Target, an antibiotic biosynthesis monooxygenase from Pseudomonadota (possibly one domain of a longer protein): MLTLIAYLHAKPEKREALEQILRSLVEPTRLEPDCIDYHFHRSVDDPNLFMFYENWRSRESLDQHLAMPHLANFWEHRLDYLESDVDLQFFEMQSALPVSA

Starting binder, an antibody Fv with heavy chain (HC) and light chain (LC): VH: DVQLQESGPSLVKPSQTLSLTCSVTGDSITRTIWSWIRKFPGNRLEYMGYVDPNGYTRYNPSLKSRISITRDTSKNQYYLDLNSVTTEDTATYYCANLIKGYWGQGTLVTVSA VL: DIVLTQSPATLSVTPGNSVSLSCRASQSVYTELHWYQQKSHESPRLLIKYASERASGIPSRFRGRGRGTRFRLSINSVETEDFGMYFCQQNFFGRFTFGGGTKLEIK

The predicted pose of the binder on its target:
């Protein structure tokens, strides 16, 4: 299981367009069989800062996801929307998953 | 076990289209990304392109005007067409799944008059 | 595209000695960097995935490390079956590229 945290900092004049694009990734991504969690966030303090919190079954499944059209097309044009490039941080969960009640 | 096998002509004349078939057994070509790669006589590898589970293709920009990758899901095969070949297209051509690390045996294609 | 530059182009070694091969990416690929071995008349064989994970069946003398733009493959106590070509490969966001290769040959 692999966790990805992605930070995206929008150009102020592109923020609404970026948010629409990023929100559109959520439903197609959640339909991928190996997607465990896919959550889109906006910063409470900086309206131009967005974040994805993601959990994937394996590095291979994340690798395949990142090559899919809904991501790869955005990725090629991402700098049109961003003040700085995407910050990707990868983690392995060290605590156990919660036991269901 | 997953196996990939390239097939097609070993000799193609300049200006013609190079056409290859990859036959896949042991896995479905509709589940993951399936690629074409070539190795030139100097041992240089070049990634050519892929087809994804939805039939979307993505190509190496240096080949974009000449390359086509298609598939036939009922036969579990995918194909390479490279148009307008020259002697510089002489290479060993591989089909592969680079996500899972599977490769075919490779087929040498010579472009010569 | 992300360019992978491998060095050295050729590395001569006496069996039993250790070597280290270098791969540099033109931009960060995080840990999305893989190593392949290709012997004469064979297809490439995956050695290391995701910078440091040995593929199934790969001996422990092969070790990978690195992140971002700088990666290394180490082979401790080179054996005669280790001679051949070594390639690094990346596929960050669906843009697959290979390095130019390092030839490991007997001294």
């Amino acid at each position: 299981m692999l966790t990805l945290i992605a930070y995206l900092h929008a150009k102020p004049e592109k923020r609404e367009a970026l948010e629409q694009i990023l929100r559109s990734l959520v439903e197609p991504t959640r339909l991928e069989p190996d997607c465990i969690d896919y959550h889109f966030h906006r910063s409470v303090d900086d309206p131009n800062l967005f974040m994805f919190y993601e959990n994937w079954r394996s590095r291979e499944s994340l690798d395949q996801h990142l090559a899919m059209p809904h991501l790869a097309n955005f990725w090629e044009h991402r700098l049109d929307y961003l003040e700085s490039d995407v910050d990707l941080q990868f983690f392995e969960m060290q605590s156990a998953l919660p036991v269901s009640a | 076990d997953v196996q990939l096998q390239e097939s097609g002509p070993s000799l193609v004349k300049p200006s013609q289209t190079l056409s290859l078939t990859c036959s896949v057994t042991g896995d479905s070509i509709t589940r993951t990304i399936w690629s074409w790669i070539r190795k030139f006589p100097g041992n240089r590898l070049e990634y050519m392109g892929y087809v994804d589970p939805n039939g979307y293709t993505r190509y190496n920009p240096s080949l974009k005007s000449r390359i086509s990758i298609t598939r036939d899901t009922s036969k579990n095969q995918y194909y390479l067409d490279l148009n307008s070949v020259t002697t510089e297209d002489t290479a060993t051509y591989y089909c592969a799944n680079l996500i899972k690390g599977y490769w075919g045996q490779g087929t040498l294609v010579t472009v010569s008059a | 595209d992300i360019v992978l530059t491998q060095s050295p182009a050729t590395l001569s070694v006496t069996p039993g000695n250790s070597v280290s091969l270098s791969c540099r990416a033109s931009q960060s690929v995080y840990t999305e960097l893989h190593w392949y071995q290709q012997k004469s008349h064979e297809s490439p064989r995956l050695l290391i995935k995701y910078a440091s994970e040995r593929a199934s069946g790969i001996p422990s003398r092969f070790r990978g490390r690195g992140r971002g733009t700088r990666f290394r493959l180490s082979i401790n106590s080179v054996e005669t079956e280790d001679f051949g070509m070594y390639f690094c490969q990346q596929n960050f966001f669906g843009r697959f590229t290979f390095g130019g290769g390092t030839k490991l040959e007997i001294k």

Every structure and every verdict on binding below is computed; nothing here has been measured. Residues are numbered sequentially along each chain, not by an antibody scheme.

The site is mostly helical, running from target Arg59 to Arg78, with Val86, Leu88 and Phe90 alongside. It has two characters. Glu60, Asp63 and Glu76 supply negative charge, while Leu66, Trp75, Leu88 and Phe90 form a greasy, partly aromatic area. In the starting model, LC Lys49 pairs with Glu60, HC Arg58 and LC Arg95 pair with Glu76, and LC Tyr30, Phe92 and Phe93 cover the greasy area. Each candidate below is compared with the baseline, the best design so far.

Problem: LC Phe92, in the third light-chain loop, rests against target Trp75 and Leu88. Is the predicted binding of the binder to the target lower or higher after the substitution of LC phenylalanine 92 to histidine?

Solution: Lower, by prediction. The model does not place His92 reliably, so its contacts cannot be read. Histidine is more polar than phenylalanine, which probably suits this greasy spot less well. The baseline stays as it is.

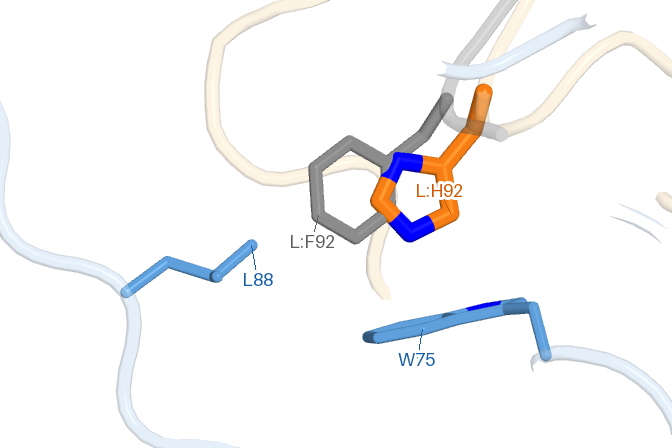
LC phenylalanine 92 to histidine, with the old side chain in gray, the new one in orange and target Trp75 and Leu88 in blue. Only one of the repeated predictions is pictured each time, with dashes for its possible hydrogen bonds; a bond that most other predictions lack is treated as absent in the text.

Problem: LC Gly94, in the same loop, has only a light contact with target Leu66 and Ala67. In terms of predicted binding, is the LC glycine 94 to leucine variant an improvement or a regression over the baseline?

Solution: A regression, the prediction says. The position of Leu94 is uncertain. Glycine has no side chain, so leucine's added bulk may crowd a tight spot. The starting design remains the baseline.

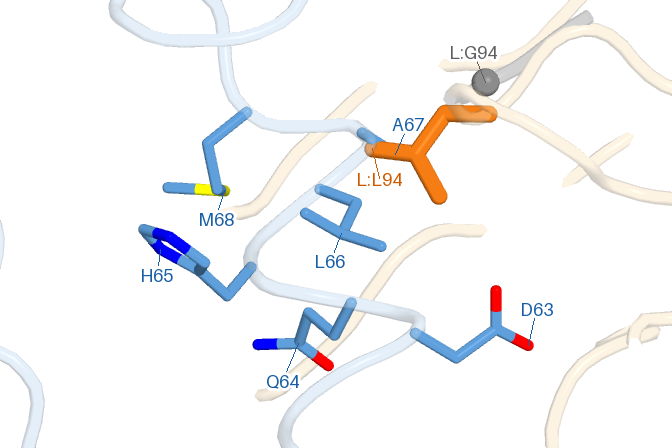
LC glycine 94 to leucine, laid onto the earlier design's pose, near target Leu66, Ala67 and their neighbors.

Problem: Three LC substitutions arrive together: tyrosine 30 to tryptophan, glycine 94 to isoleucine and arginine 95 to histidine. Tyr30 lies against target Leu88 and Phe90, Gly94 grazes Leu66 and Ala67, and Arg95 forms a salt bridge with Glu76. Relative to the baseline, is this candidate predicted to be a tighter or a looser binder?

Solution: Looser, as modelled. None of the three new side chains is placed dependably. A weakened charge pair at Glu76 may contribute, but the trial cannot separate the three effects. The baseline is unchanged.

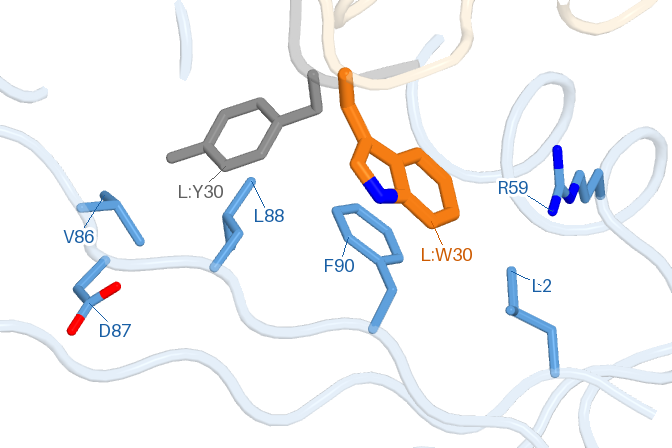
LC tyrosine 30 to tryptophan, with target Val86, Leu88 and Phe90 among the residues drawn.

Problem: HC Arg58, in the second heavy-chain loop, touches target Ala72 and Glu76 and forms a salt bridge with Glu76. Say whether HC arginine 58 to valine hurts or helps the predicted binding.

Solution: Neither; the two designs are predicted to bind about equally. Val58 gives up the salt bridge and sits against Pro69 instead. LC Tyr50 also loses its hydrogen bonds to the backbone of Arg59 and Glu60. The contacts suggest a loss, so they do not explain the tie. The candidate is not carried forward.

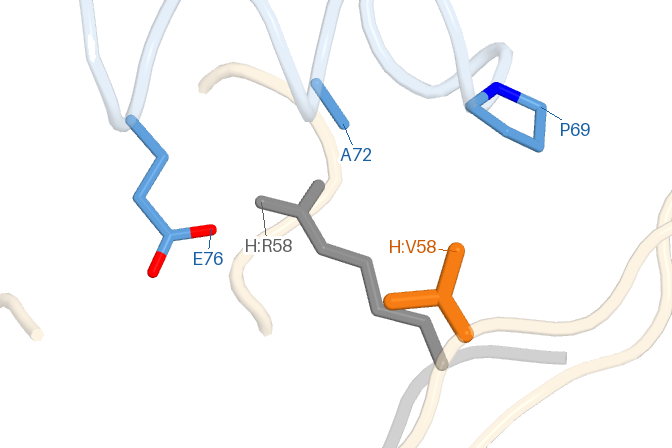
HC arginine 58 to valine, with target Pro69, Ala72 and Glu76.

Problem: The same arginine is now changed to serine, together with HC threonine 32 to isoleucine. Thr32, in the first heavy-chain loop, sits against target Gln64. For my report I need a short answer, if you would be so kind: what is the expected effect of this pair on binding?

Solution: Expected to diminish binding. Neither new residue has a trustworthy position. Isoleucine beside polar Gln64 and the missing charge opposite Glu76 are both possible causes, and the pair does not say which matters. The baseline stands.

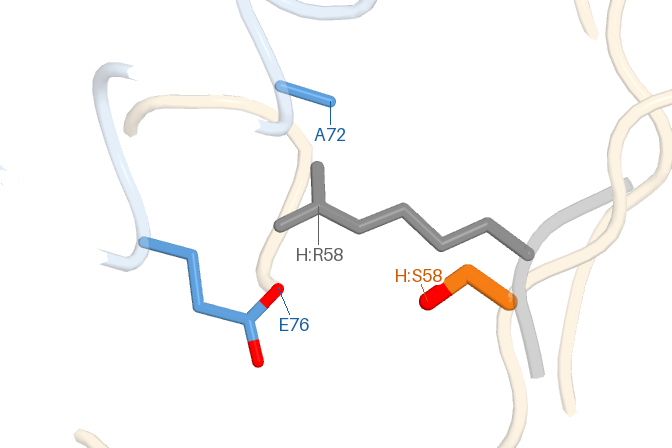
HC arginine 58 to serine, with target Ala72 and Glu76.

Problem: HC tyrosine 56 to tryptophan, HC isoleucine 99 to threonine and LC phenylalanine 93 to valine are combined. Tyr56 touches target Pro69, Ile99 touches Glu60 and Asp63, and Phe93 covers Leu66, Trp75 and Leu88. Is the candidate predicted to strengthen or weaken binding to the target?

Solution: Predicted to weaken it. All three replacements are poorly resolved in the model. Valine is smaller than phenylalanine and has no aromatic ring, so thinner cover over the greasy area is one plausible cause among three changes. The baseline is kept.

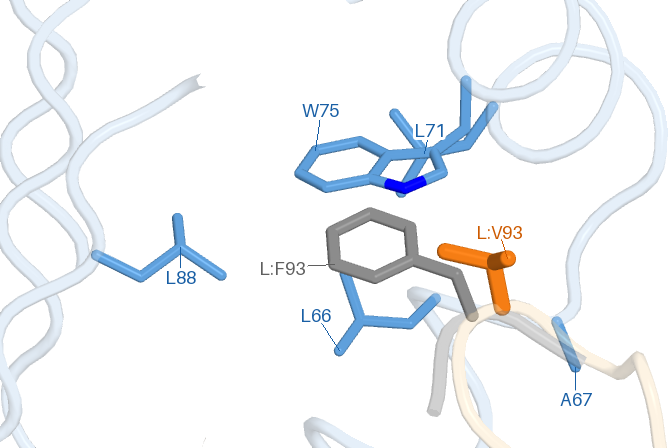
LC phenylalanine 93 to valine, with target Leu66, Trp75 and Leu88 among the residues drawn.

Problem: LC Lys49, a framework residue, forms a salt bridge with target Glu60. Is predicted binding lower or higher after LC lysine 49 to asparagine?

Solution: Lower, in the prediction. Asn49 has no dependable pose. Asparagine carries no charge, so the likely cost is the attraction to Glu60. The starting design is still the baseline.

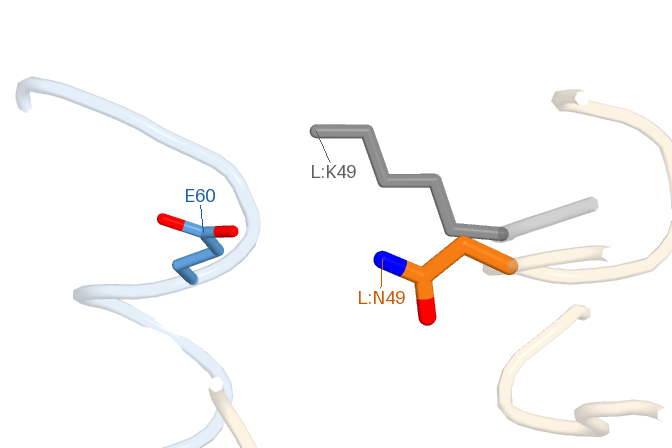
LC lysine 49 to asparagine, facing target Glu60.

Problem: HC Ile99, in the third heavy-chain loop, rests on target Glu60 and Asp63. In terms of predicted binding, is HC isoleucine 99 to threonine, now alone, an improvement or a regression over the baseline?

Solution: An improvement, by prediction, and this design becomes the new baseline. Thr99 forms a hydrogen bond with Gln64. A polar side chain probably suits this polar, acidic patch better than a greasy one. The earlier triple's loss therefore probably lies with its other changes or with the combination.

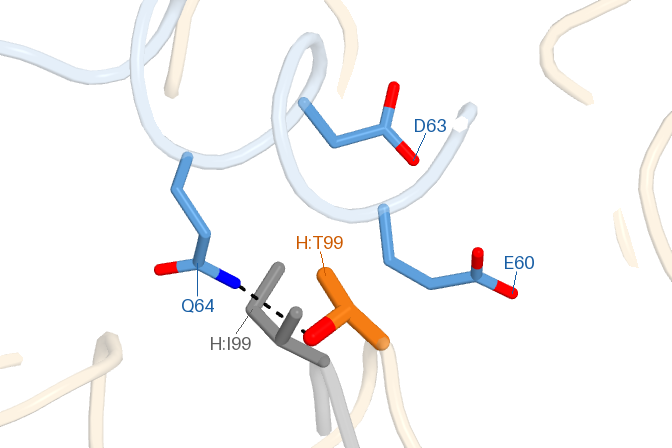
HC isoleucine 99 to threonine, with target Glu60, Asp63 and Gln64.

Problem: In the new baseline, LC Tyr30, in the first light-chain loop, lies against target Trp75 and Leu88 and hydrogen-bonds to the backbone of Val86. Relative to that baseline, is LC tyrosine 30 to arginine predicted to be a tighter or a looser binder?

Solution: Much looser, as predicted. Arg30 is not placed with confidence. The swap trades an aromatic ring for a positive charge beside nonpolar neighbors, a likely reason for the large drop. The baseline does not move.

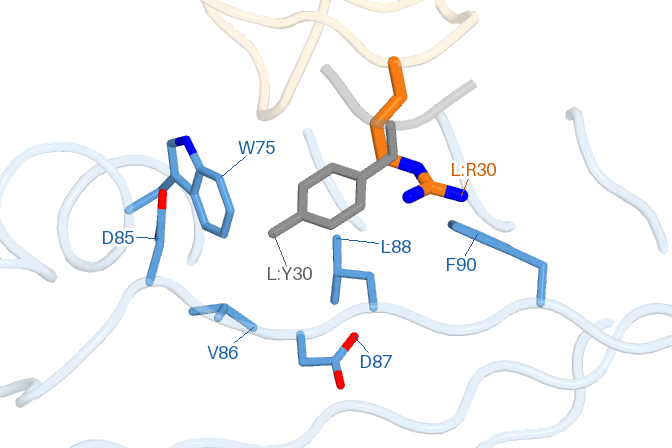
LC tyrosine 30 to arginine, with target Trp75, Val86 and Leu88 among the residues drawn.

Problem: LC Phe92 still contacts target Trp75 and Leu88. Say whether LC phenylalanine 92 to leucine hurts or helps the predicted binding.

Solution: It hurts, according to the model. Leu92 keeps Trp75 but loses Leu88. Leucine is greasy too, but it is smaller and has no aromatic ring, which may explain the weaker cover. Phe92 stays in the baseline.

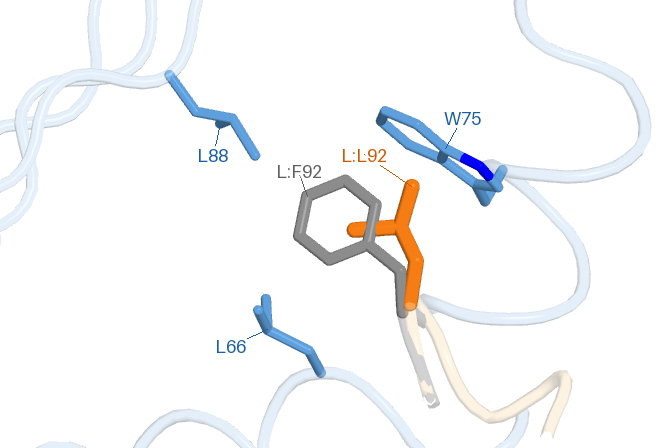
LC phenylalanine 92 to leucine, with target Leu66, Trp75 and Leu88.

Problem: HC Arg31, in the first heavy-chain loop, has no steady contact with the target in the current baseline. For my report I need a short answer, if you would be so kind: what is the expected effect of HC arginine 31 to serine on binding?

Solution: Expected to diminish binding. Ser31 only grazes target Gln64, while HC Arg58 loses its contact with Ala72. These small shifts do not really explain the result. The baseline keeps Arg31.

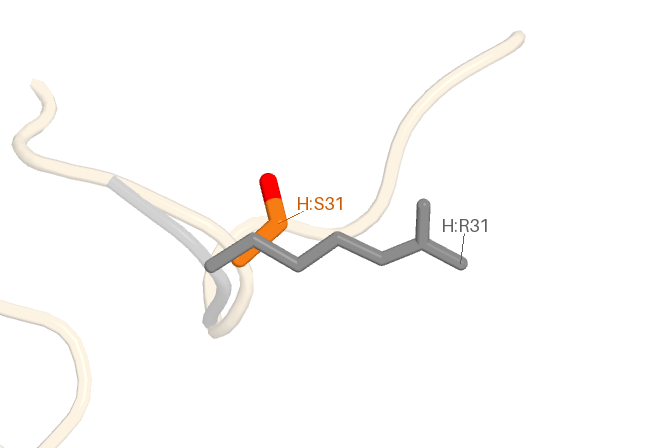
HC arginine 31 to serine, with no target residue close enough to be drawn.

Problem: HC tyrosine 56 to aspartate, LC tyrosine 30 to aspartate and LC phenylalanine 93 to tyrosine come as a set. HC Tyr56 touches target Pro69, LC Tyr30 covers Trp75 and Leu88 and bonds to the Val86 backbone, and LC Phe93 covers Leu66 and Trp75. Is the candidate predicted to strengthen or weaken binding?

Solution: Predicted to weaken it greatly. No new side chain has a reliable pose. Two aromatic residues become negatively charged on a surface already rich in acid, a probable but unseparated cause. The baseline is retained.

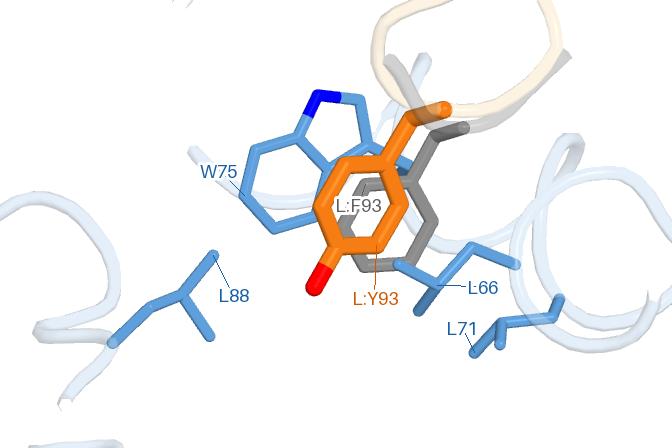
LC phenylalanine 93 to tyrosine, with target Leu66, Leu71, Trp75 and Leu88.

Problem: HC lysine 100 to arginine, LC glutamate 32 to glutamine and LC phenylalanine 92 to leucine are joined. Lys100 has no steady target contact. Glu32 pairs with target Arg59 but sits near the like charge of Asp63. Phe92 covers Trp75 and Leu88. Is predicted binding lower or higher after this set?

Solution: Higher, by prediction, and the set becomes the new baseline. Gln32 hydrogen-bonds to both Arg59 and Asp63, Arg100 still lacks a steady contact, and Leu92 keeps only Trp75. Relief of the repulsion at Asp63 may help. Leu92 alone is predicted to be worse, so the gain probably comes from the other changes or the combination.

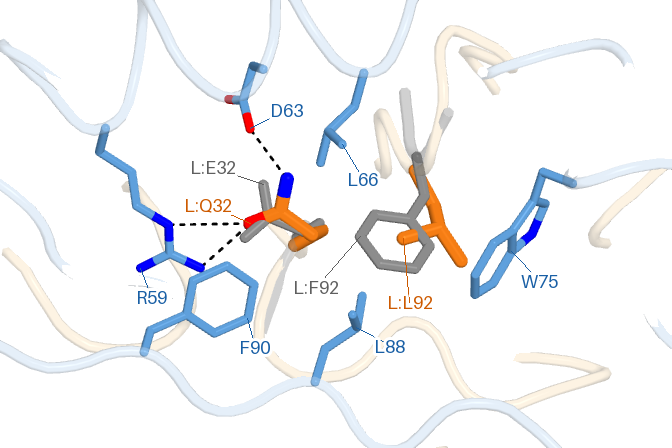
LC glutamate 32 to glutamine and LC phenylalanine 92 to leucine, with target Arg59, Asp63, Trp75 and Leu88 among the residues drawn.

Problem: HC Thr99 now touches target Glu60. In terms of predicted binding, is HC threonine 99 to valine an improvement or a regression over the baseline?

Solution: A regression, as computed. Val99 still touches Glu60, so the contact list alone does not show the loss. Valine is close to threonine in size but lacks its hydroxyl, and that missing polarity is the likely reason. Thr99 stays.

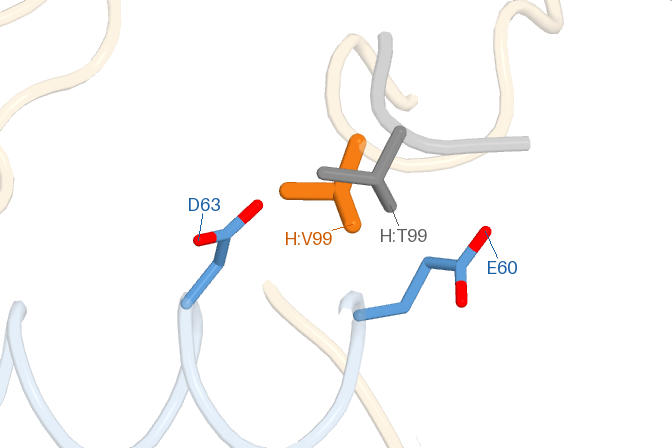
HC threonine 99 to valine, with target Glu60 and Asp63.

Problem: Two substitutions fall in the second heavy-chain loop: HC tyrosine 50 to phenylalanine and HC proline 53 to leucine. Tyr50 hydrogen-bonds to the backbone of target Ala67, and Pro53 touches Gln64. Relative to the baseline, is the pair predicted to be a tighter or a looser binder?

Solution: Tighter, in the prediction, and the pair is carried forward as the baseline. Phe50 and Leu53 themselves make only slight contacts. Elsewhere, HC Arg100 gains a salt bridge with Glu60, while LC Lys49 loses its own and the HC Arg31 backbone loses a hydrogen bond to Gln64. The new charge pair may account for the gain, but the two changes are not separated.

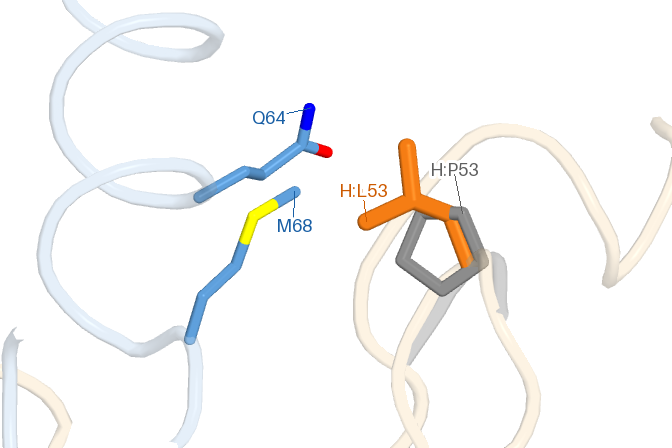
HC proline 53 to leucine, with target Gln64 and Met68.

Problem: HC isoleucine 33 to lysine, LC tyrosine 50 to tryptophan and LC glycine 94 to aspartate are tried together. Ile33 touches target Gln64, Tyr50 touches Arg59 and Asp63 and hydrogen-bonds to Asp63, and Gly94 grazes Leu66 and Ala67. Say whether the set hurts or helps the predicted binding.

Solution: It hurts badly, by prediction. The new side chains cannot be placed with any certainty. Tryptophan lacks tyrosine's hydroxyl, and aspartate puts a charge beside nonpolar residues; either could contribute. The baseline holds.

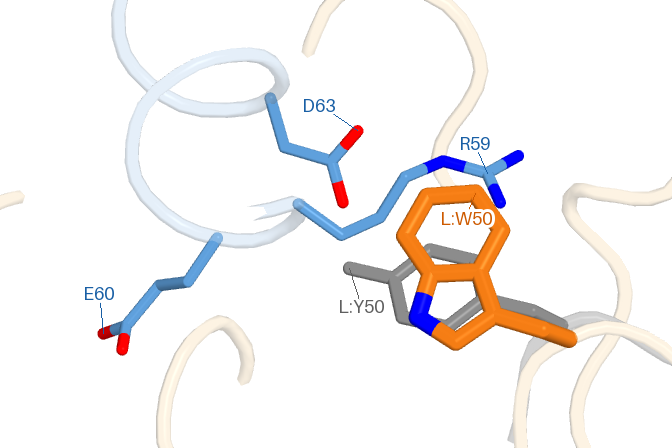
LC tyrosine 50 to tryptophan, laid onto the earlier design's pose, with target Arg59, Glu60 and Asp63.

Problem: LC tyrosine 30 to aspartate is paired with LC arginine 95 to glutamine. Tyr30 covers target Trp75 and Leu88 and bonds to the Val86 backbone; Arg95 forms a salt bridge with Glu76. For my report I need a short answer, if you would be so kind: what is the expected effect on binding?

Solution: Expected to diminish binding strongly. Asp30 touches only Phe90, Gln95 brushes Trp75 and Glu76, and LC Asn91 loses its hydrogen bond to Asp63. Lost aromatic cover and a lost charge pair are likely causes, in unknown shares. The baseline is unaltered.

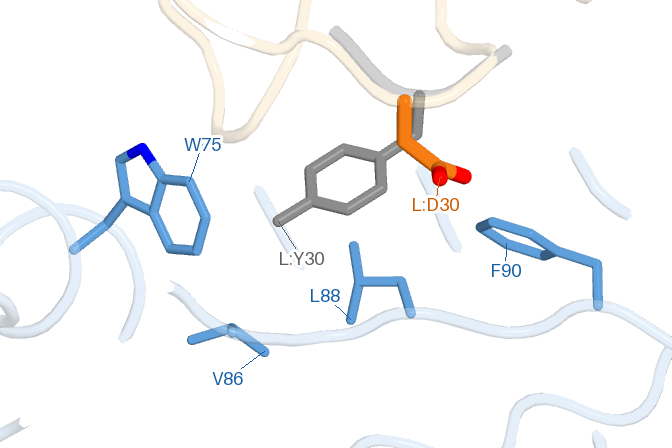
LC tyrosine 30 to aspartate, with target Trp75, Val86, Leu88 and Phe90.

Problem: HC leucine 53 to proline, LC glutamine 32 to asparagine and LC serine 52 to threonine form one candidate. Leu53 lightly touches target Gln64 and Met68, Gln32 hydrogen-bonds to Arg59 and Asp63, and Ser52 has no steady contact. Is the candidate predicted to strengthen or weaken binding?

Solution: Predicted to weaken it. Pro53 rests on Gln64, Asn32 keeps both hydrogen bonds and Thr52 remains without a steady contact. The HC Arg31 backbone regains its bond to Gln64, while HC Thr32 loses its contact there. These changes roughly balance, so the contacts do not explain the drop. The baseline is not replaced.

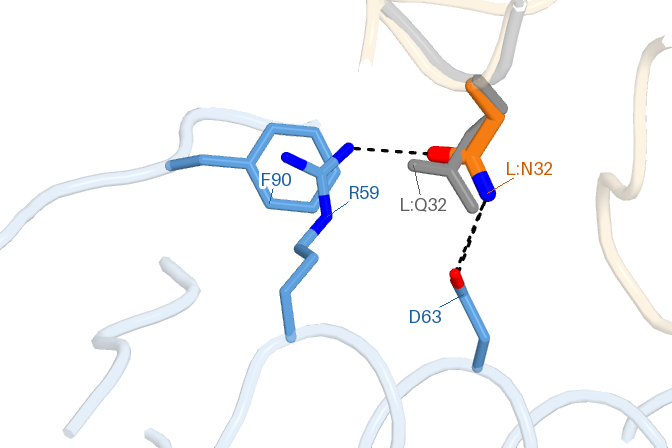
LC glutamine 32 to asparagine, with target Arg59, Asp63 and Phe90.

The best design overall is therefore the one carrying HC Phe50, Leu53, Thr99 and Arg100 with LC Gln32 and Leu92. It is predicted to bind far better than the starting design.

Final binder: VH: DVQLQESGPSLVKPSQTLSLTCSVTGDSITRTIWSWIRKFPGNRLEYMGFVDLNGYTRYNPSLKSRISITRDTSKNQYYLDLNSVTTEDTATYYCANLTRGYWGQGTLVTVSA VL: DIVLTQSPATLSVTPGNSVSLSCRASQSVYTQLHWYQQKSHESPRLLIKYASERASGIPSRFRGRGRGTRFRLSINSVETEDFGMYFCQQNLFGRFTFGGGTKLEIK

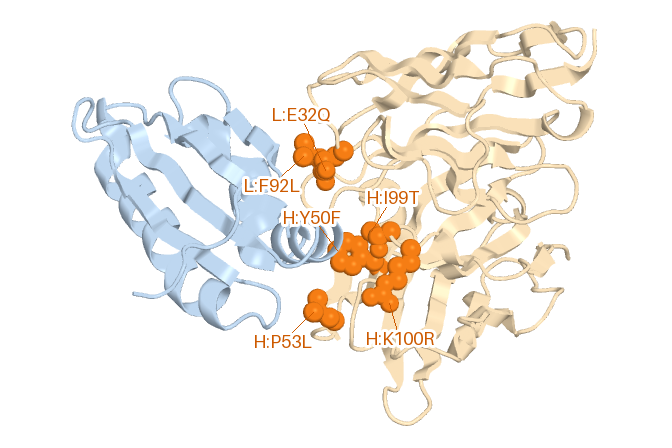
The whole final complex, with the target in pale blue, the binder in pale orange and the side chains that differ from the start as orange spheres.

What does this target want from a binder? At the greasy area around Trp75 and Leu88, the predictions favor aromatic side chains, above all tyrosine at LC 30, where arginine alone is costly and aspartate appears only in sets that fail badly. Phenylalanine at LC 93 fits the same picture, though its replacements were never tested alone. At LC 92, phenylalanine beats leucine and histidine in single swaps; leucine is in the final design only as part of a set, and restoring phenylalanine there is untested.

Near Glu60, Asp63 and Gln64, the predictions favor positive or neutral polar groups. Threonine at HC 99 outperforms both isoleucine and valine. Arginine at HC 100 reaches Glu60 in the final model, a role LC Lys49 plays in the starting one. Glutamine at LC 32 appears to suit Asp63 better than glutamate, though it was tested only in company. LC Tyr50 also bonds to Asp63 and is best left alone on present evidence.

Opposite Glu76, arginine at LC 95 looks worth keeping, again judged only from combinations. HC Arg58 makes a similar pair, yet valine there is predicted to do equally well, so that charge may not be essential. What to avoid is bulk at LC Gly94, negative charge on the greasy area, and greasy side chains at HC 99.